Researcher: The target is a GIY-YIG nuclease family protein from Bradyrhizobium barranii.

Target sequence: MSADWSRRFLPPVREHRQLYVIQDPGSGFLKIGKAFDPEGRLSQFQTGTPHQLTIVHTHCCEDDAEAPALEPMVHRILAEHRVRGEWFNVTLDQAKAAIAQARAQLFR

Starting antibody Fv, numbered sequentially along each chain: VH: QVQLVQSGAEVKKPGSSVKVSCKVSGGTFSSRRINWVRQAPGQGLEWMGRITPRSGRTNYAQKFQGRVTITADESTSTAYMELSSLRSEDTAVYYCARTNYSLGLEIWGQGTMVTVSS VL: DIQMTQSPSSLSASVGDRVTITCQASQDILLGFNWYQHKPGKAPNLLISDASTLETGVPSRFSGSGSGTHFTFTISSLQPEDIATYYCQHDNFGSSATFGQGTKLEIK

Modeller: Every structure and binding outcome here is predicted rather than measured.

Researcher: Is heavy S31R/light F93A bad news for binding?

Modeller: Yes, predicted binding suffers badly. In the starting design, heavy Ser31 rests against target Glu15 and shares a backbone hydrogen bond with Asp64, while light Phe93 nestles among target Ala65, Glu66, Ala69, Leu106 and Phe107. The variant has no reliable pose. Crowding by arginine or loss of the ring could be responsible. The starting design remains the baseline.

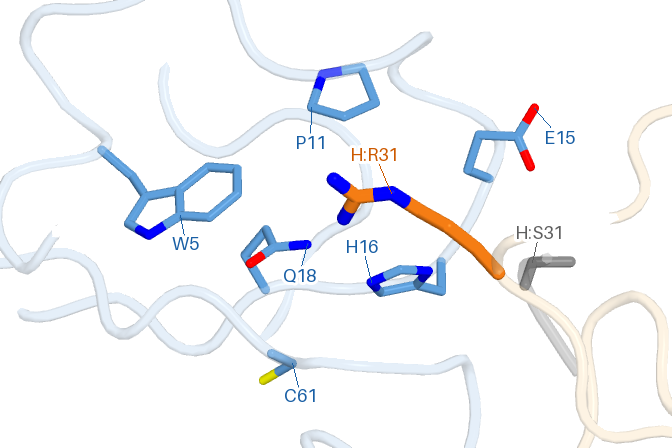
Heavy S31R, with the old side chain gray, the new one orange, and target residues including Glu15 and His16 blue. Each close-up shows one of several predicted models, with close polar atoms joined by dashes; the text follows the consensus of the predictions, so the two can differ.

Researcher: For heavy T28K/S55K, which way does binding move?

Modeller: Neither way, by prediction. Heavy Thr28 and Ser55 hydrogen-bond to target Glu15 and Glu62, respectively. The lysines lose both bonds, though heavy Lys55 still meets the target's Glu62. The pose shifts, and new contacts, including a hydrogen bond from heavy Thr52 to target Asp63, may compensate. The baseline stays.

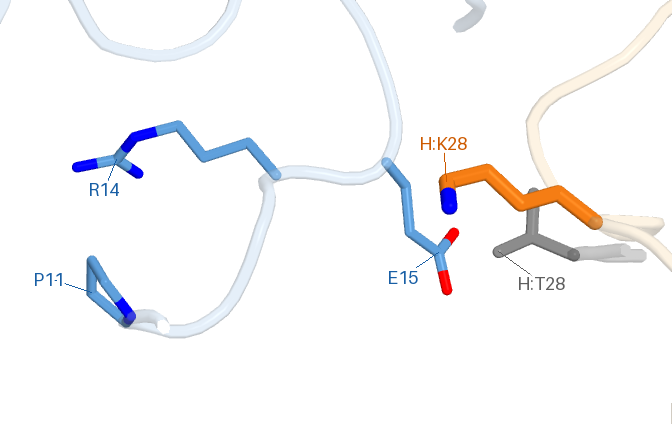
Heavy T28K with target Pro11, Arg14 and Glu15.

Researcher: Does heavy S30N/light S96P sacrifice binding strength?

Modeller: No, predicted strength improves, and this becomes the baseline. Heavy residue 30 only grazes target Glu62 before and after, and light residue 96 has no lasting contact. Heavy Arg33 gains packing against target Asp63, while light Gly94 loses its backbone hydrogen bond to target Leu106. Proline may steady light CDR3, but neither substitution can be credited alone.

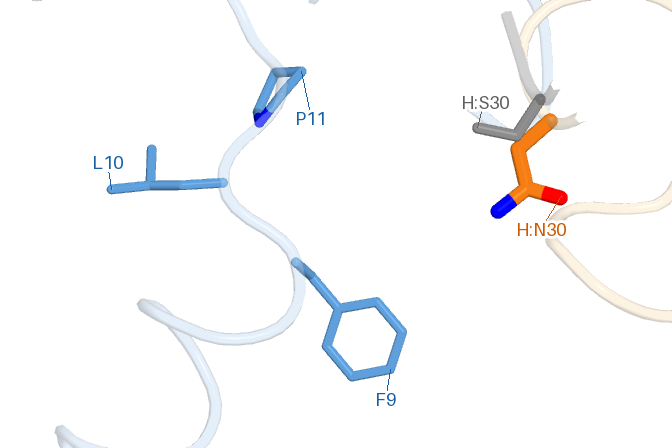
Heavy S30N with target Phe9, Leu10 and Pro11.

Researcher: Does heavy N100P hurt binding?

Modeller: Yes, modelled binding suffers, so the asparagine stays. It brushes target Ala65, whereas proline makes no consistent contact. Despite some gains elsewhere, heavy Ser31, Arg54 and Leu103 lose packing against target Glu15, Glu62 and Ala65, respectively. Proline may bend heavy CDR3 and disturb the wider fit.

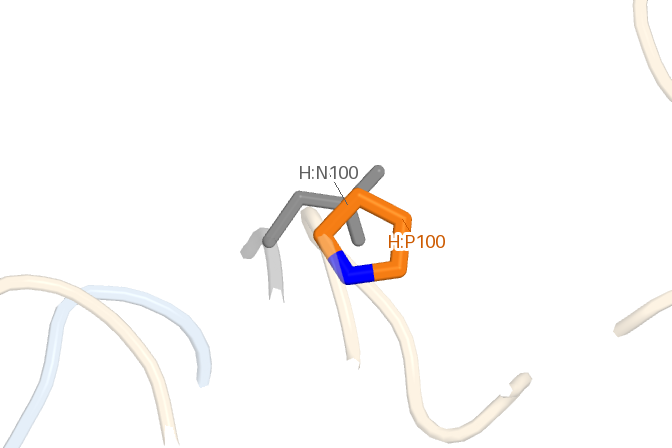
Heavy N100P, with no target residue near enough to draw.

Researcher: In which direction does heavy T52K take binding?

Modeller: Sharply downward in the prediction. Heavy Thr52, in CDR2, lies against target Glu62, and with lysine no dependable pose emerges. A positive charge looks suitable beside glutamate, but the space may be too tight for a long side chain. Threonine stays.

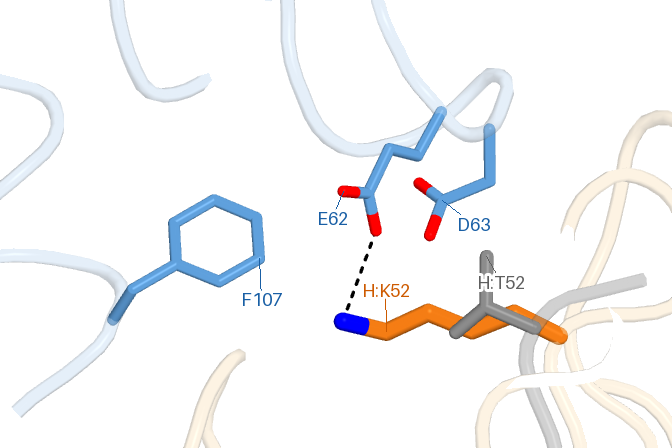
Heavy T52K with target Glu62, Asp63 and Phe107.

Researcher: Does heavy R54M/light F93Y cost binding strength?

Modeller: No, computed strength is preserved. Heavy Met54 keeps arginine's packing against target His16 and Glu62 but loses its hydrogen bond to the Cys61 backbone. Light Tyr93 retains most of phenylalanine's contacts, leaves target Ala69 and hydrogen-bonds to Asp63. Similar shapes seem to serve at both sites, but the baseline is unchanged.

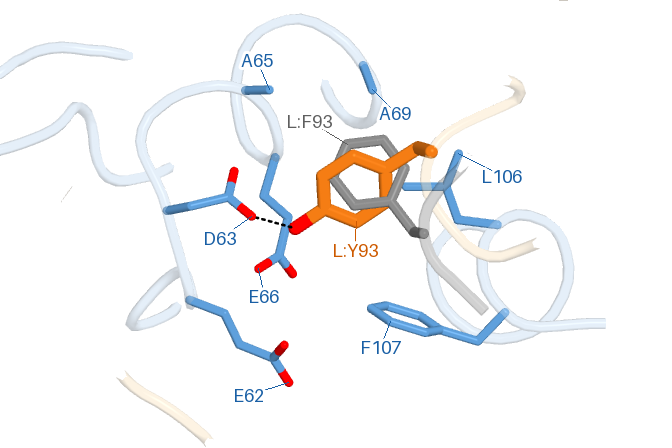
Light F93Y with target residues including Asp63, Ala65, Leu106 and Phe107.

Researcher: Is light A97P bad for binding?

Modeller: Yes, predicted binding suffers greatly, with no credible pose, so alanine stays. Light Ala97 has no sustained contact with the target, so contacts don't explain this. Proline might distort light CDR3, the loop carrying Phe93.

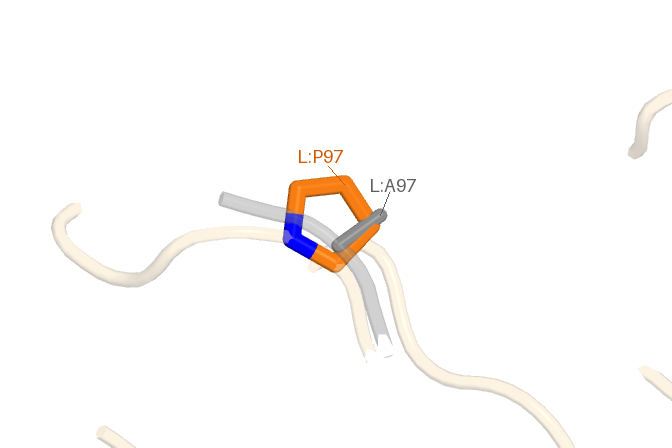
Light A97P laid onto the baseline pose, with no target residue near enough to draw.

Researcher: Which way does binding go with heavy N30D/S55E?

Modeller: Steeply downward, as modelled, and the variant cannot be placed reliably. Heavy Asn30 skims target Glu62, and heavy Ser55 hydrogen-bonds to it. Two new carboxylates near that glutamate probably repel it, though their effects can't be separated. Neither is kept.

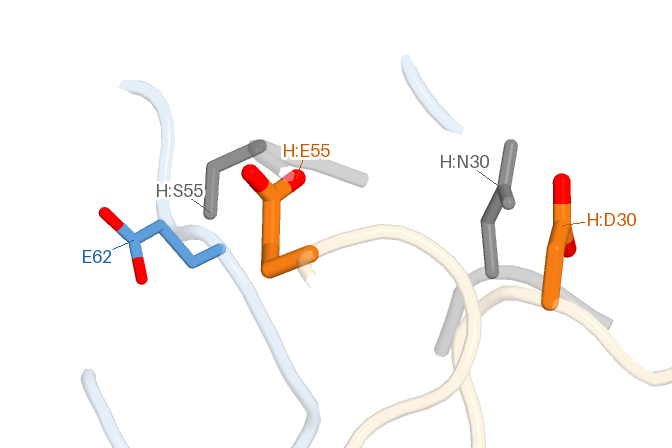
Heavy N30D/S55E with target Glu62.

Researcher: Does heavy T28D/light L31D give up binding strength?

Modeller: No, predicted strength holds. Heavy Asp28 keeps threonine's packing against target Glu15 and adds a hydrogen bond involving the backbone, but brings like charges together. At light position 31, glancing contacts with target Ala69 and Leu106 give way to a salt bridge with Arg108. Gains and costs may cancel, and the baseline stands.

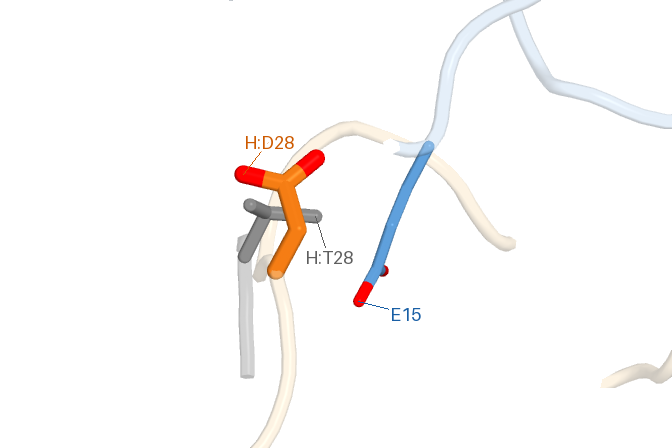
Heavy T28D with target Glu15.

Researcher: Is heavy S31D bad news for binding?

Modeller: Yes, computed binding suffers, so serine stays. It fits against target Glu15 and pairs its backbone with Asp64's, while aspartate yields no trustworthy pose. Repulsion is plausible, although the earlier variant containing arginine here also fared poorly, so size may matter too.

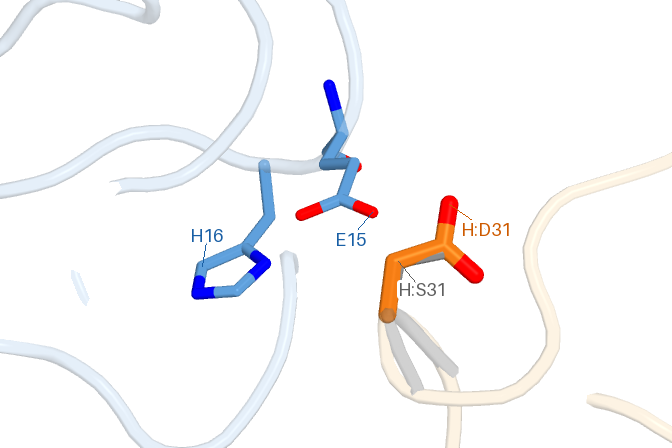
Heavy S31D laid onto the baseline pose, with target Glu15 and His16.

Researcher: For heavy R32H, what is the direction of any change?

Modeller: Upward: predicted binding improves, making this the baseline. Arginine's salt bridge to target Asp64 disappears, and histidine only brushes Asp63 and Asp64. However, neighbouring heavy Ser31 gains hydrogen bonds to target His16 and the Glu15 backbone. The shorter side chain may let heavy CDR1 settle better, outweighing the lost charge pair.

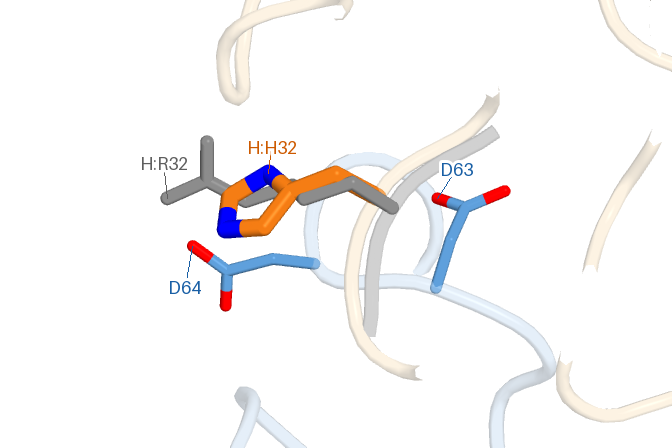
Heavy R32H with target Asp63 and Asp64.

Researcher: Does light S95G sacrifice strength?

Modeller: No, modelled strength is preserved. Serine and glycine both just reach target Arg108, suggesting that the hydroxyl contributes little. The baseline keeps serine.

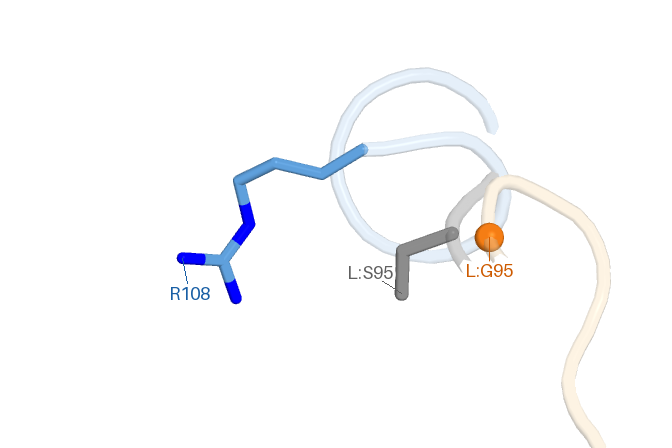
Light S95G with target Arg108.

Researcher: Does heavy S102R harm binding?

Modeller: No, predicted binding rises, and the substitution joins the baseline. Neither serine nor arginine holds a contact with the target from this CDR3 position, though heavy Arg54 gains packing against target Pro11. Longer-range attraction to the target's acidic patch is possible, but the contacts offer no direct explanation.

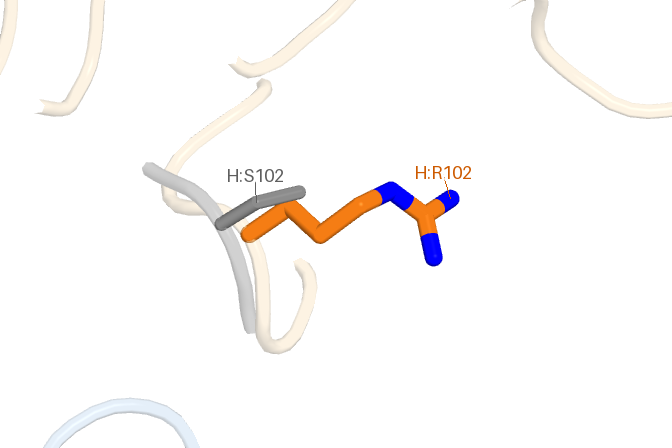
Heavy S102R, with no target residue near enough to draw.

Researcher: Where does heavy Y101I move binding?

Modeller: In neither direction, as computed. Isoleucine keeps tyrosine's packing against target Arg17 and Asp64 but misses Pro68. Heavy Arg54 and Leu103 also lose contact with target Pro11 and Ala65, respectively. A smaller hydrophobic side chain appears sufficient, though the baseline retains tyrosine.

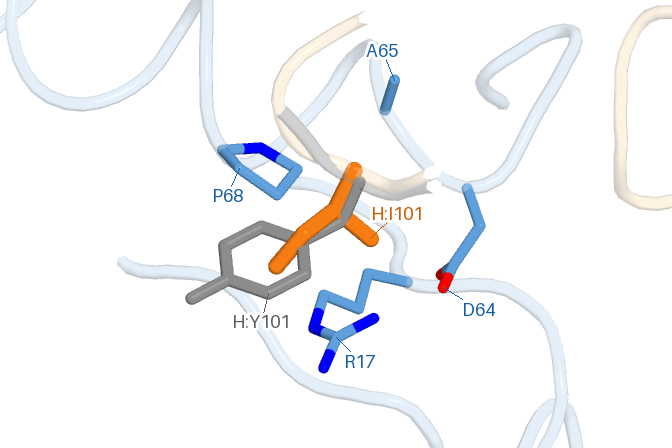
Heavy Y101I with target Arg17, Asp64, Ala65 and Pro68.

Researcher: Does heavy Y101Q/light F93Q cost strength?

Modeller: Yes, a great deal of predicted strength is lost, and no convincing pose remains. Heavy Tyr101 covers target Arg17, Asp64 and Pro68, while light Phe93 sits against the target's helices at Ala65, Ala69, Leu106 and Phe107. Polar, flexible glutamine probably replaces that packing poorly, though either substitution could dominate. Both rings stay.

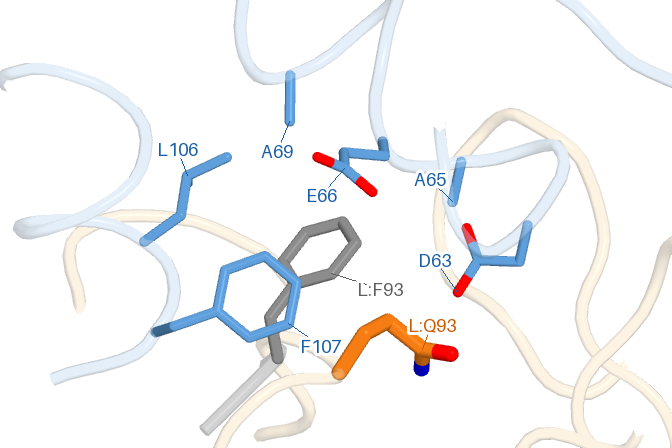
Light F93Q laid onto the baseline pose, with target residues including Ala65, Ala69, Leu106 and Phe107.

Researcher: Is light G94F bad news for binding?

Modeller: No, the prediction is neutral. Glycine only skirts target Leu106, Phe107 and Arg108. Phenylalanine presses against target Glu62, Glu66, Leu106 and Phe107 and forms a backbone hydrogen bond with Leu106. Yet light Phe93 loses target Phe107, and heavy Tyr101 and Leu103 lose target Asp64 and Ala65, respectively. The added bulk seems to redistribute packing, and it is not carried forward.

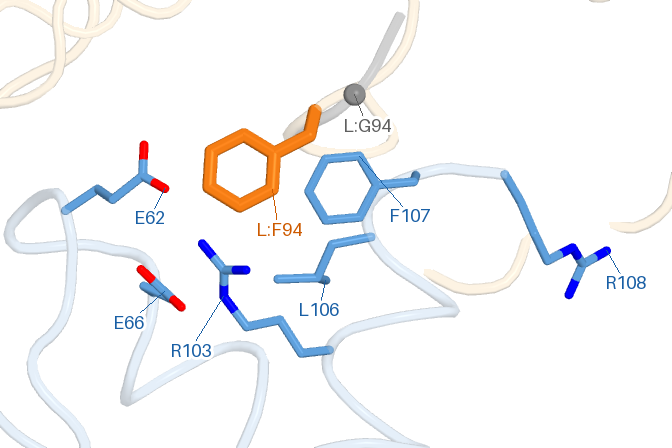
Light G94F with target residues including Glu62, Glu66, Leu106 and Phe107.

Researcher: Which design comes out best overall?

Modeller: The one carrying heavy S30N/R32H/S102R and light S96P. Its predicted binding is far better than the starting design's, with moderate confidence in the modelled interface.

Its sequence: VH: QVQLVQSGAEVKKPGSSVKVSCKVSGGTFNSHRINWVRQAPGQGLEWMGRITPRSGRTNYAQKFQGRVTITADESTSTAYMELSSLRSEDTAVYYCARTNYRLGLEIWGQGTMVTVSS VL: DIQMTQSPSSLSASVGDRVTITCQASQDILLGFNWYQHKPGKAPNLLISDASTLETGVPSRFSGSGSGTHFTFTISSLQPEDIATYYCQHDNFGSPATFGQGTKLEIK

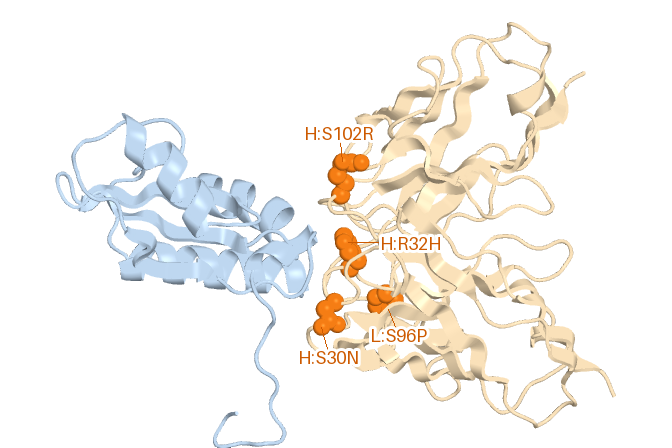
The whole final complex, with the target pale blue, the binder pale orange, and side chains that differ from the start as orange spheres.

Researcher: What does this target want from a binder?

Modeller: The predictions favor a close fit around the target's acidic loop, Glu62 to Asp64. Heavy Arg33 and Arg57 form salt bridges to target Asp63 and Glu62, though no variant tests them. Small polar side chains seem to suit heavy 31, 52 and 55, and histidine is favored over arginine at heavy 32.

Around that loop, they favor an aromatic ring at light 93 against target Ala65, Leu106 and Phe107, tyrosine or isoleucine at heavy 101, and a long side chain such as arginine or methionine at heavy 54. Positions with little direct contact matter too: arginine at heavy 102 is favored, as is heavy Asn30 together with light Pro96.

They disfavor lysine at heavy 52, aspartate at heavy 31, and proline at heavy 100 or light 97. Paired substitutions also caution against adding acids near target Glu62 or removing the ring at light 93. An extra salt bridge or a larger side chain does not guarantee better predicted binding, so each needs weighing against what happens elsewhere in the interface.